Researcher: What surface does this nanobody cover?

Modeller: A patch of strands and neighbouring loops, plus one helix residue, on a metallopeptidase family protein from Eubacteriales. All structures and outcomes here are computed, so experiments might show otherwise.

Researcher: The target sequence is: MVSLARFREITGDMMDELPEAFFRELNNGVIVQEYARPHPRGVADDLYILGEYTRSPNFGRGITLYYGSFVRMMEDADEEQVTRRIREVLRHEFRHHLESLSGERGLEIEDEIFLARYLQSHGRA

The starting nanobody, numbered sequentially rather than by an antibody scheme, is: QLQLVESGGGLVQAGGSMRLSCAASRNVPLLFMGWHRQAPGKQRELVAKIVDDRTIYADSVKGRFTISRDNTKNTVYLQMNSLKVEDTAVYYCAAILVKDLKEYWGQGTQVTVSS

Computed backbone of the complex, before any changes:
Amino acid sequence: MVSLARFREITGDMMDELPEAFFRELNNGVIVQEYARPHPRGVADDLYILGEYTRSPNFGRGITLYYGSFVRMMEDADEEQVTRRIREVLRHEFRHHLESLSGERGLEIEDEIFLARYLQSHGRA
Amino acid sequence: QLQLVESGGGLVQAGGSMRLSCAASRNVPLLFMGWHRQAPGKQRELVAKIVDDRTIYADSVKGRFTISRDNTKNTVYLQMNSLKVEDTAVYYCAAILVKDLKEYWGQGTQVTVSS
Repeated sequence: MVSLARFREITGDMMDELPEAFFRELNNGVIVQEYARPHPRGVADDLYILGEYTRSPNFGRGITLYYGSFVRMMEDADEEQVTRRIREVLRHEFRHHLESLSGERGLEIEDEIFLARYLQSHGRA
Repeated sequence: QLQLVESGGGLVQAGGSMRLSCAASRNVPLLFMGWHRQAPGKQRELVAKIVDDRTIYADSVKGRFTISRDNTKNTVYLQMNSLKVEDTAVYYCAAILVKDLKEYWGQGTQVTVSS
């Protein structure tokens, strides 16, 4: 796992790789929170939200990466593995943002399918 | 249940200063914290917010107001300097709770700037 400071550097470098058009109407930008975000439907302290697209009427639109969630889920990962995961999470959240601007909901359906599979695997216990 | 509690409002003369405080009732992670205000007959507007390590201000208060927070107490402050009559409003503390991503609002504190 990498430090919070290094995590922020890696995240910033990735944002610099993205076209400026991706940041349209993303008034809160990309936010790195040090706390973990347990999934509200998690049952075994093993499901954490790594990244999240937020759309709030009074605060606007933002993408949050939860460093604490990365620590909880990827403690033994090296920097290359963490970097790859950050990239995957960022691309996923930016897709949410772009679909929200266009009105598409395909990625939200994919998130629900993942959660359903997670709950099924833990319900067998 | 999370509650946001404002304090520090009241009456102040134009040109004066005032400090508002907002404390969360529980020590829980908050995504954003900020201040909005609503004058009678007007729409509620953003005054200032903290997003990660960045501060964002409405143009009407830049250079006069400063938002800050005490991470150890889950408390945010609004220092208001060079107050004007048009700053008169009910000031609301607001935050988004990380756990559910919902907006939580305080009850508001009246700030009245007399000429």

With that as the working design, is binding worse or better with p.Val51Leu, p.Ile96Ala and p.Asp100Ser?

Modeller: Far worse, by prediction. Beforehand, CDR2's Val51 rests against target Asn28 and Ile31, CDR3's Ile96 meets target Phe59, and binder Asp100 has no steady partner. The variant cannot be placed reliably, and no single mutation can be blamed.

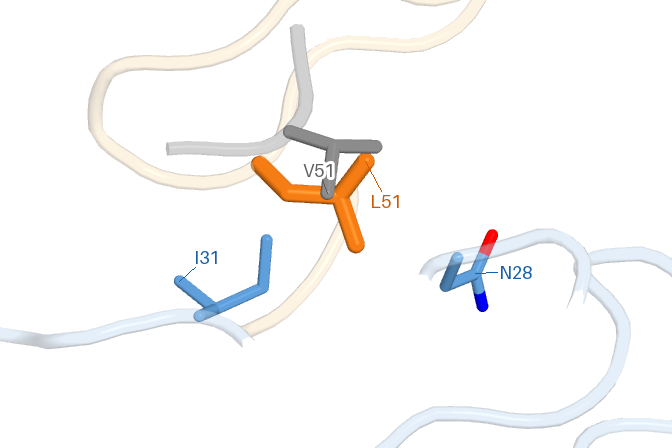
Mutation p.Val51Leu beside target Asn28 and Ile31, with the old side chain gray, the new orange and the target blue. Throughout, dashed lines are the polar contacts of just the one model drawn; the text follows the consensus of the predictions, so the two can differ.

Researcher: Tell me whether p.Phe32Gly gains or loses affinity.

Modeller: It loses predicted affinity. CDR1's Phe32 lies against target Asn28, Ile31 and Phe59. Glycine yields no convincing pose, probably because that hydrophobic bulk is gone.

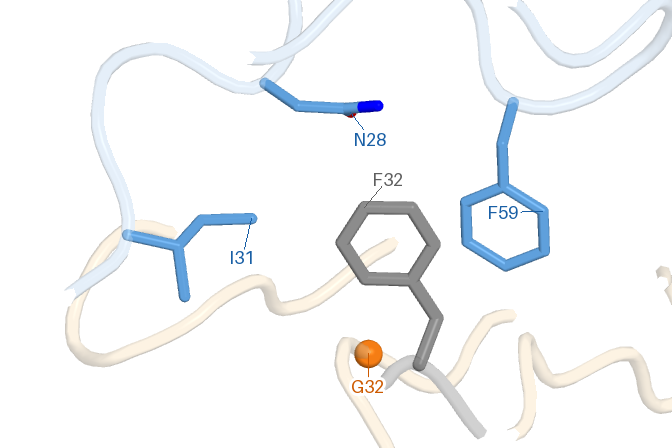
Mutation p.Phe32Gly near target Asn28, Ile31 and Phe59.

Researcher: Do p.Leu31Arg, p.Lys99Asn and p.Leu101Ile make the binder stickier?

Modeller: No, much less sticky as modelled. Originally, CDR1's Leu31 touches target Gln33 and Thr64, while in CDR3 the Lys99 backbone hydrogen-bonds to target Arg37 and Leu101 meets target Glu52. The new pose is uncertain. Arginine may suit a packing position poorly, but it is not tested alone.

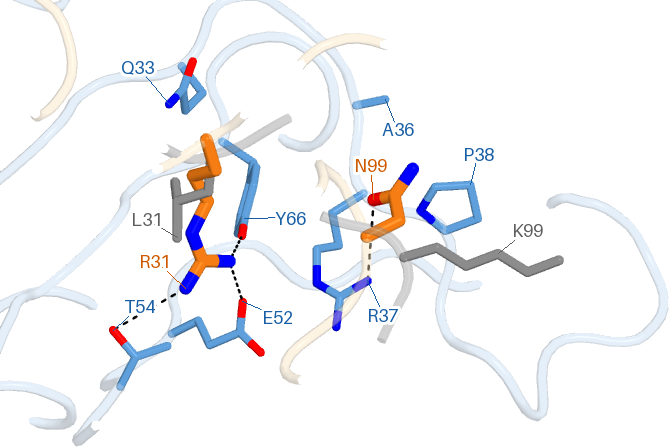
Mutations p.Leu31Arg and p.Lys99Asn near target Gln33 and Arg37.

Researcher: Is binding worse or better with p.Asp53Glu?

Modeller: Neither; the prediction is about unchanged, so the working design stays. In CDR2, aspartate only grazes target Arg8, whereas the longer glutamate forms a salt bridge. The cost of shedding water may offset that attraction.

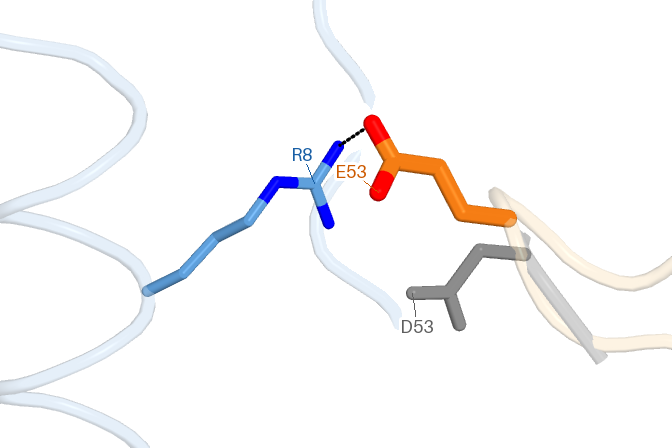
Mutation p.Asp53Glu beside target Arg8.

Researcher: Does the design with p.Ile96Val and p.Lys99Glu gain or lose affinity?

Modeller: It gains predicted affinity and becomes the working design. Valine keeps the contact with target Phe59, while glutamate only brushes target Arg37, without the backbone bond here. Binder Glu103 shifts its packing from target Phe59 to Pro57. Replacing a positive charge near arginine may help, though the mutations cannot be separated.

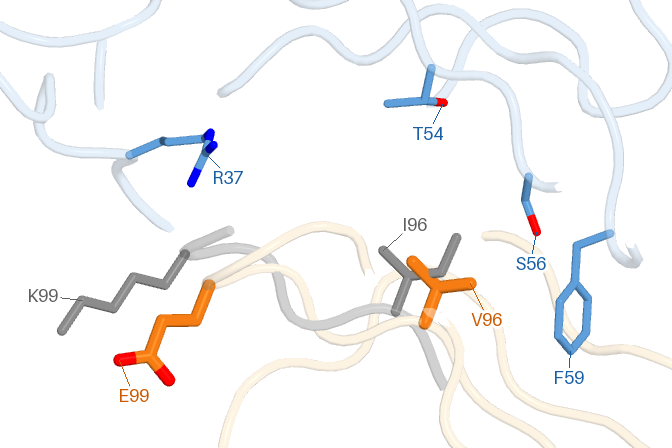
Mutations p.Ile96Val and p.Lys99Glu near target Arg37 and Phe59.

Researcher: Does p.Leu31Phe make it stickier?

Modeller: No, it is predicted to be far less sticky. Leucine fits against target Ile31 and Gln33. Phenylalanine gives no dependable pose, suggesting that a rigid ring fits badly there.

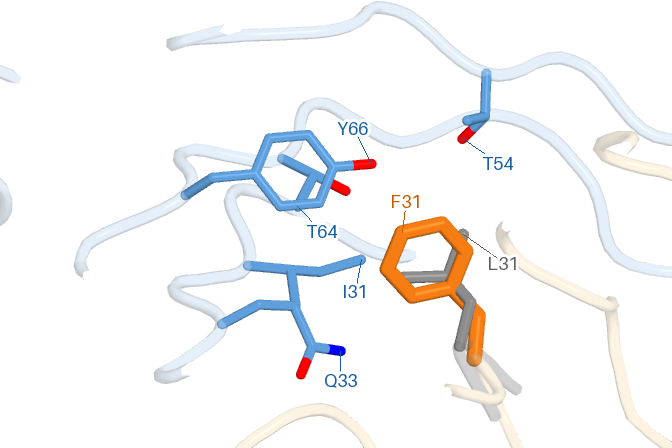
Mutation p.Leu31Phe near target Ile31 and Gln33.

Researcher: Is binding worse or better with p.Met33Val?

Modeller: Better in the prediction, so it joins the working design. Either residue at this CDR1 position scarcely reaches target Phe59, and the contacts don't explain the gain.

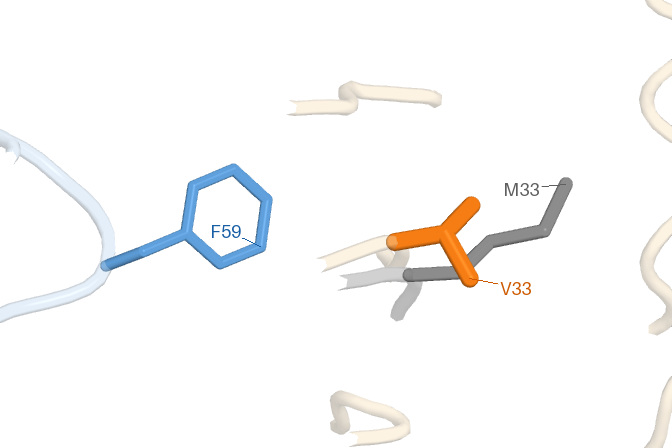
Mutation p.Met33Val beside target Phe59.

Researcher: Does p.Gly34Ile gain or lose affinity?

Modeller: It loses much of its computed affinity. This CDR1 glycine only skims target Phe59. Isoleucine presses against the ring, but binder His36 and Lys49 stop doing so, suggesting that it fills space the ring needs.

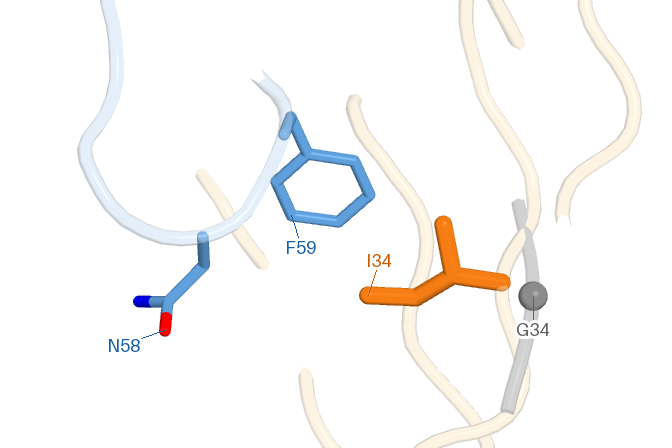
Mutation p.Gly34Ile near target Asn58 and Phe59.

Researcher: Is the binder stickier with p.Phe32Thr?

Modeller: No, less sticky as modelled. Threonine keeps target Phe59 but gives up phenylalanine's contacts with target Asn28, Ile31 and Ser56. Like glycine, it probably offers too little nonpolar surface.

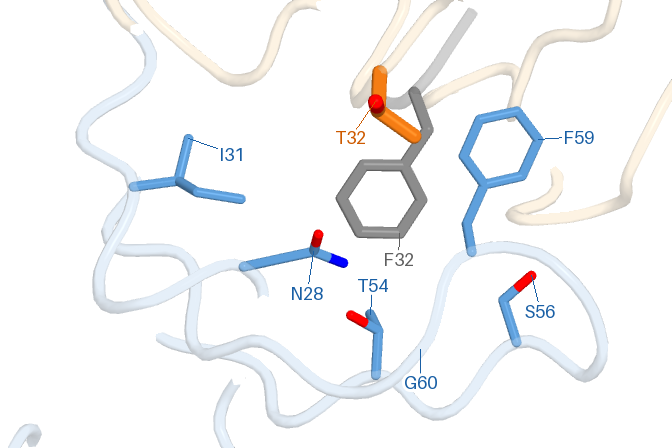
Mutation p.Phe32Thr near target Asn28, Ile31, Ser56 and Phe59.

Researcher: Is binding worse or better with p.Lys49Val and p.Val51Gln?

Modeller: Predicted binding is far worse. CDR2's Lys49 hydrogen-bonds to target Asn28 and the target Phe59 backbone, whereas valine can only pack. Binder Gln51 keeps target Ile31 but loses Asn28. The missing bonds are a plausible cause, though either mutation could contribute.

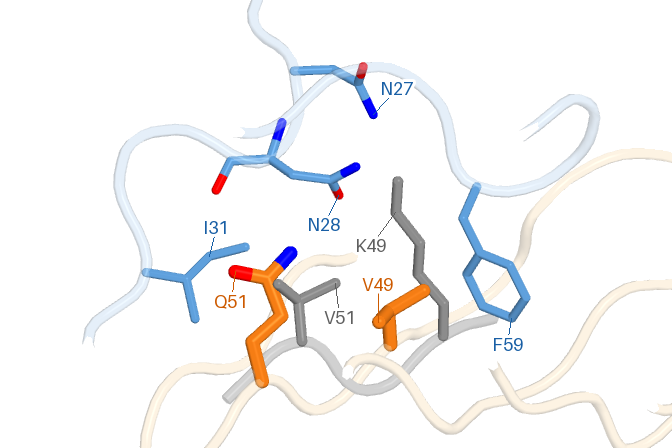
Mutations p.Lys49Val and p.Val51Gln near target Asn28, Ile31 and Phe59.

Researcher: Tell me whether combining p.Val33Trp, p.Leu101Arg and p.Glu103Arg gains or loses affinity.

Modeller: A large loss is predicted. In the working design, Val33 grazes target Phe59, Leu101 meets target Glu52, and CDR3's Glu103 hydrogen-bonds to target Ser56 and Asn58. No trustworthy pose remains. Arginine's side chain cannot accept hydrogen bonds as glutamate's does, but added bulk might also matter.

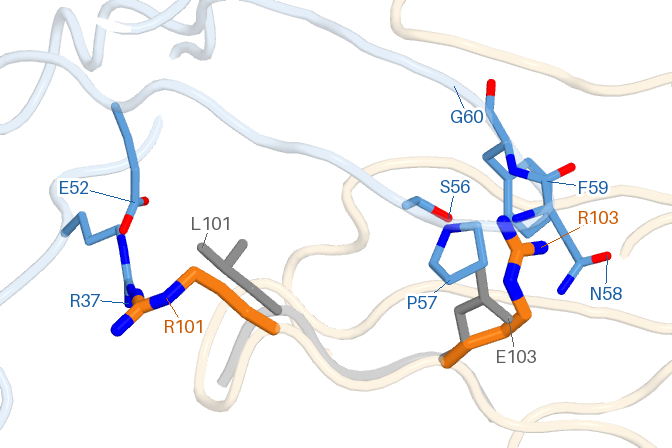
Mutations p.Glu103Arg and p.Leu101Arg, laid onto the earlier pose, near target Glu52, Ser56 and Asn58.

Researcher: Does p.Gly34Tyr make it stickier?

Modeller: No, far less sticky by prediction. The binder has no clear placement, and tyrosine presumably crowds the space glycine leaves beside target Phe59.

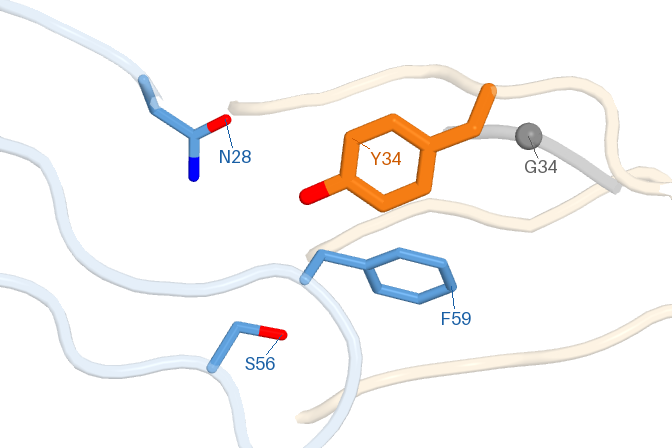
Mutation p.Gly34Tyr near target Asn28, Ser56 and Phe59.

Researcher: Is binding worse or better with p.Ala94Phe?

Modeller: Much worse, as computed. CDR3's Ala94 sits against target Phe59. The variant's pose is unresolved, likely because a ring cannot fit where a methyl group does.

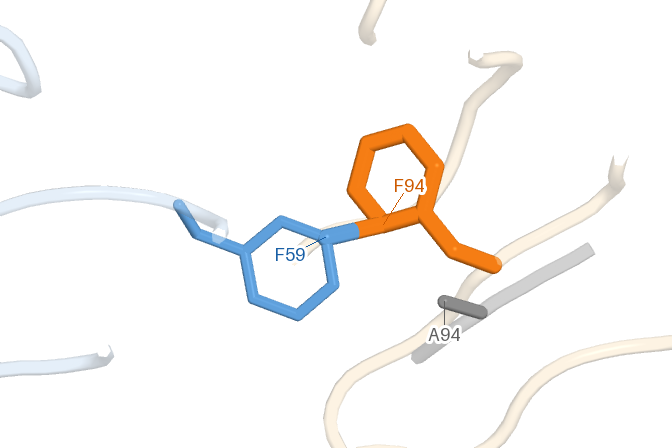
Mutation p.Ala94Phe beside target Phe59.

Researcher: Does the design with p.Phe32Ile, p.Asp53Glu and p.Val98Thr gain or lose affinity?

Modeller: It gains predicted affinity, and all three carry forward. Binder Ile32 retains target Asn28 and Phe59 while releasing Ile31 and Ser56, so an aromatic ring seems unnecessary. Binder Glu53 has no steady partner, and CDR3's Thr98 lacks valine's backbone bond to target Arg37. Elsewhere, framework Leu46 reaches target Phe59, binder Asp52 hydrogen-bonds to the target Val32 backbone, and binder Leu101 meets target Arg37. No one mutation can take the credit.

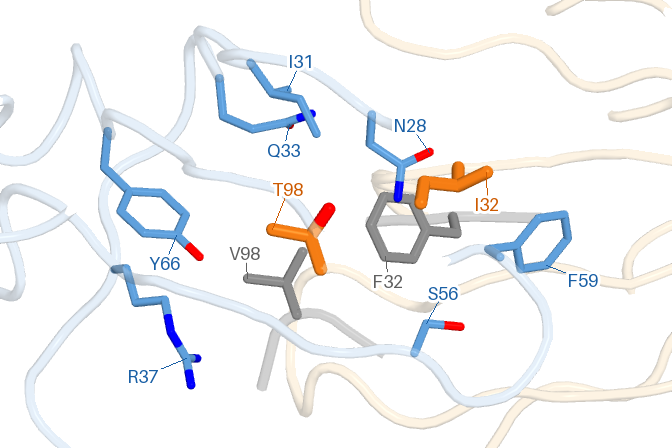
Mutations p.Phe32Ile and p.Val98Thr near target Asn28, Arg37 and Phe59.

Researcher: Do p.Leu97Pro and p.Glu99Lys make it stickier?

Modeller: No, it is expected to be less sticky. CDR3 position 97 has no lasting contact either way, and binder position 99 bonds through its backbone to target Arg37 in both designs. Binder Leu101, however, loses that arginine. Proline may distort the loop, or lysine may repel the arginine.

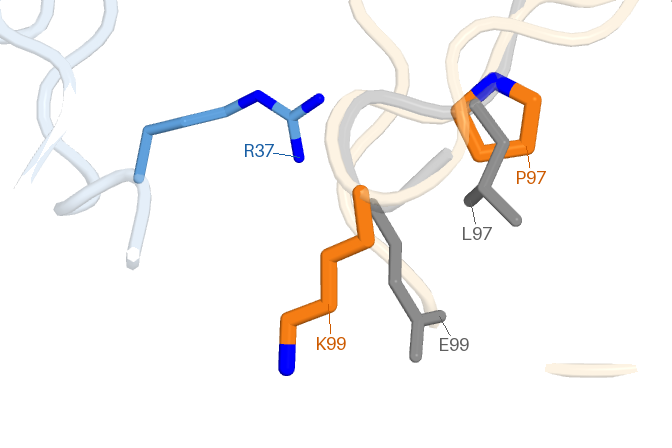
Mutations p.Glu99Lys and p.Leu97Pro near target Arg37.

Researcher: Is binding worse or better with p.Leu31Tyr, p.Asp52Leu and p.Leu101Ile?

Modeller: Far worse in the model. Tyrosine loses target Ile31, Gln33 and Thr64. CDR2's Leu52 touches target Ile31 and Gln33 but cannot reproduce aspartate's salt bridge to target Arg8 or its bond to target Val32. Binder Ile101 leaves target Arg37, Glu52 and Thr54. Any of these losses could matter.

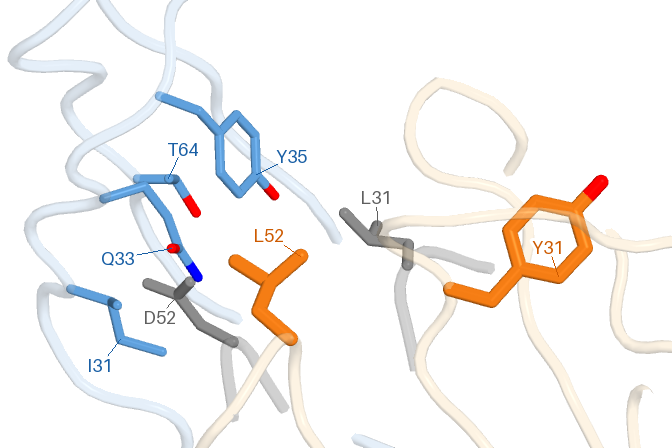
Mutations p.Asp52Leu and p.Leu31Tyr near target Ile31, Gln33 and Thr64, with the old binder laid onto the new pose.

Researcher: Does p.Gly34Val gain or lose affinity?

Modeller: It loses predicted affinity heavily. Valine contacts target Phe59 more fully than glycine, but binder His36, Leu46 and Lys49 lose their packing against it. Even this modest side chain seems to obstruct the pocket.

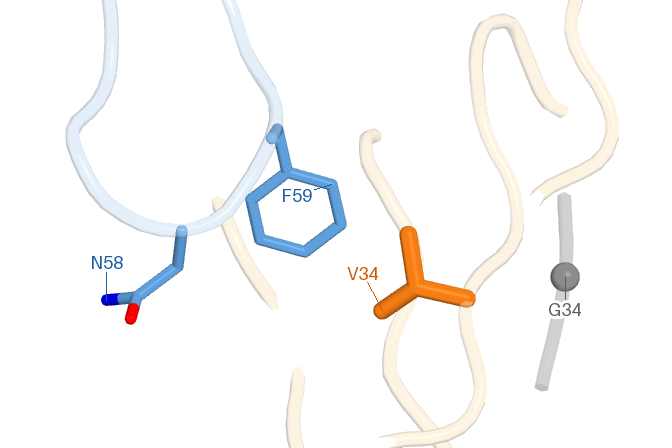
Mutation p.Gly34Val near target Asn58 and Phe59.

Researcher: Which design ranks highest overall?

Modeller: The one carrying p.Phe32Ile, p.Met33Val, p.Asp53Glu, p.Ile96Val, p.Val98Thr and p.Lys99Glu. Its predicted binding is far better than the start's, with moderate confidence in the interface. Its sequence is: QLQLVESGGGLVQAGGSMRLSCAASRNVPLLIVGWHRQAPGKQRELVAKIVDERTIYADSVKGRFTISRDNTKNTVYLQMNSLKVEDTAVYYCAAVLTEDLKEYWGQGTQVTVSS

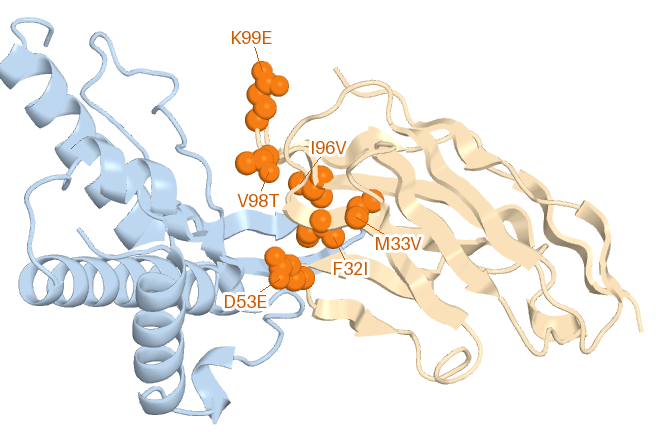
The final complex, with the target pale blue, the binder pale orange and side chains differing from the start as orange spheres.

Researcher: What does this target want from a binder?

Modeller: The predictions favor an open pocket for target Phe59, lined by binder Ile32, His36, Leu46, Lys49, Ala94 and Val96. On the binder, they prefer glycine at 34, a small residue at 94, a sizeable hydrophobic one at 32, valine over methionine at 33, and leucine at 31 against the target's strands.

The favored designs also keep polar partners: Lys49 for target Asn28, Asp52 for target Arg8, and Glu103 for target Ser56 and Asn58. Glutamate at binder 99 may suit target Arg37. These preferences are less certain, because those positions change only in combinations.

The predictions argue against aromatics at binder 31, small residues at 32 and, above all, added bulk at 34 or 94, where a new contact with target Phe59 can come at the expense of the surrounding pocket.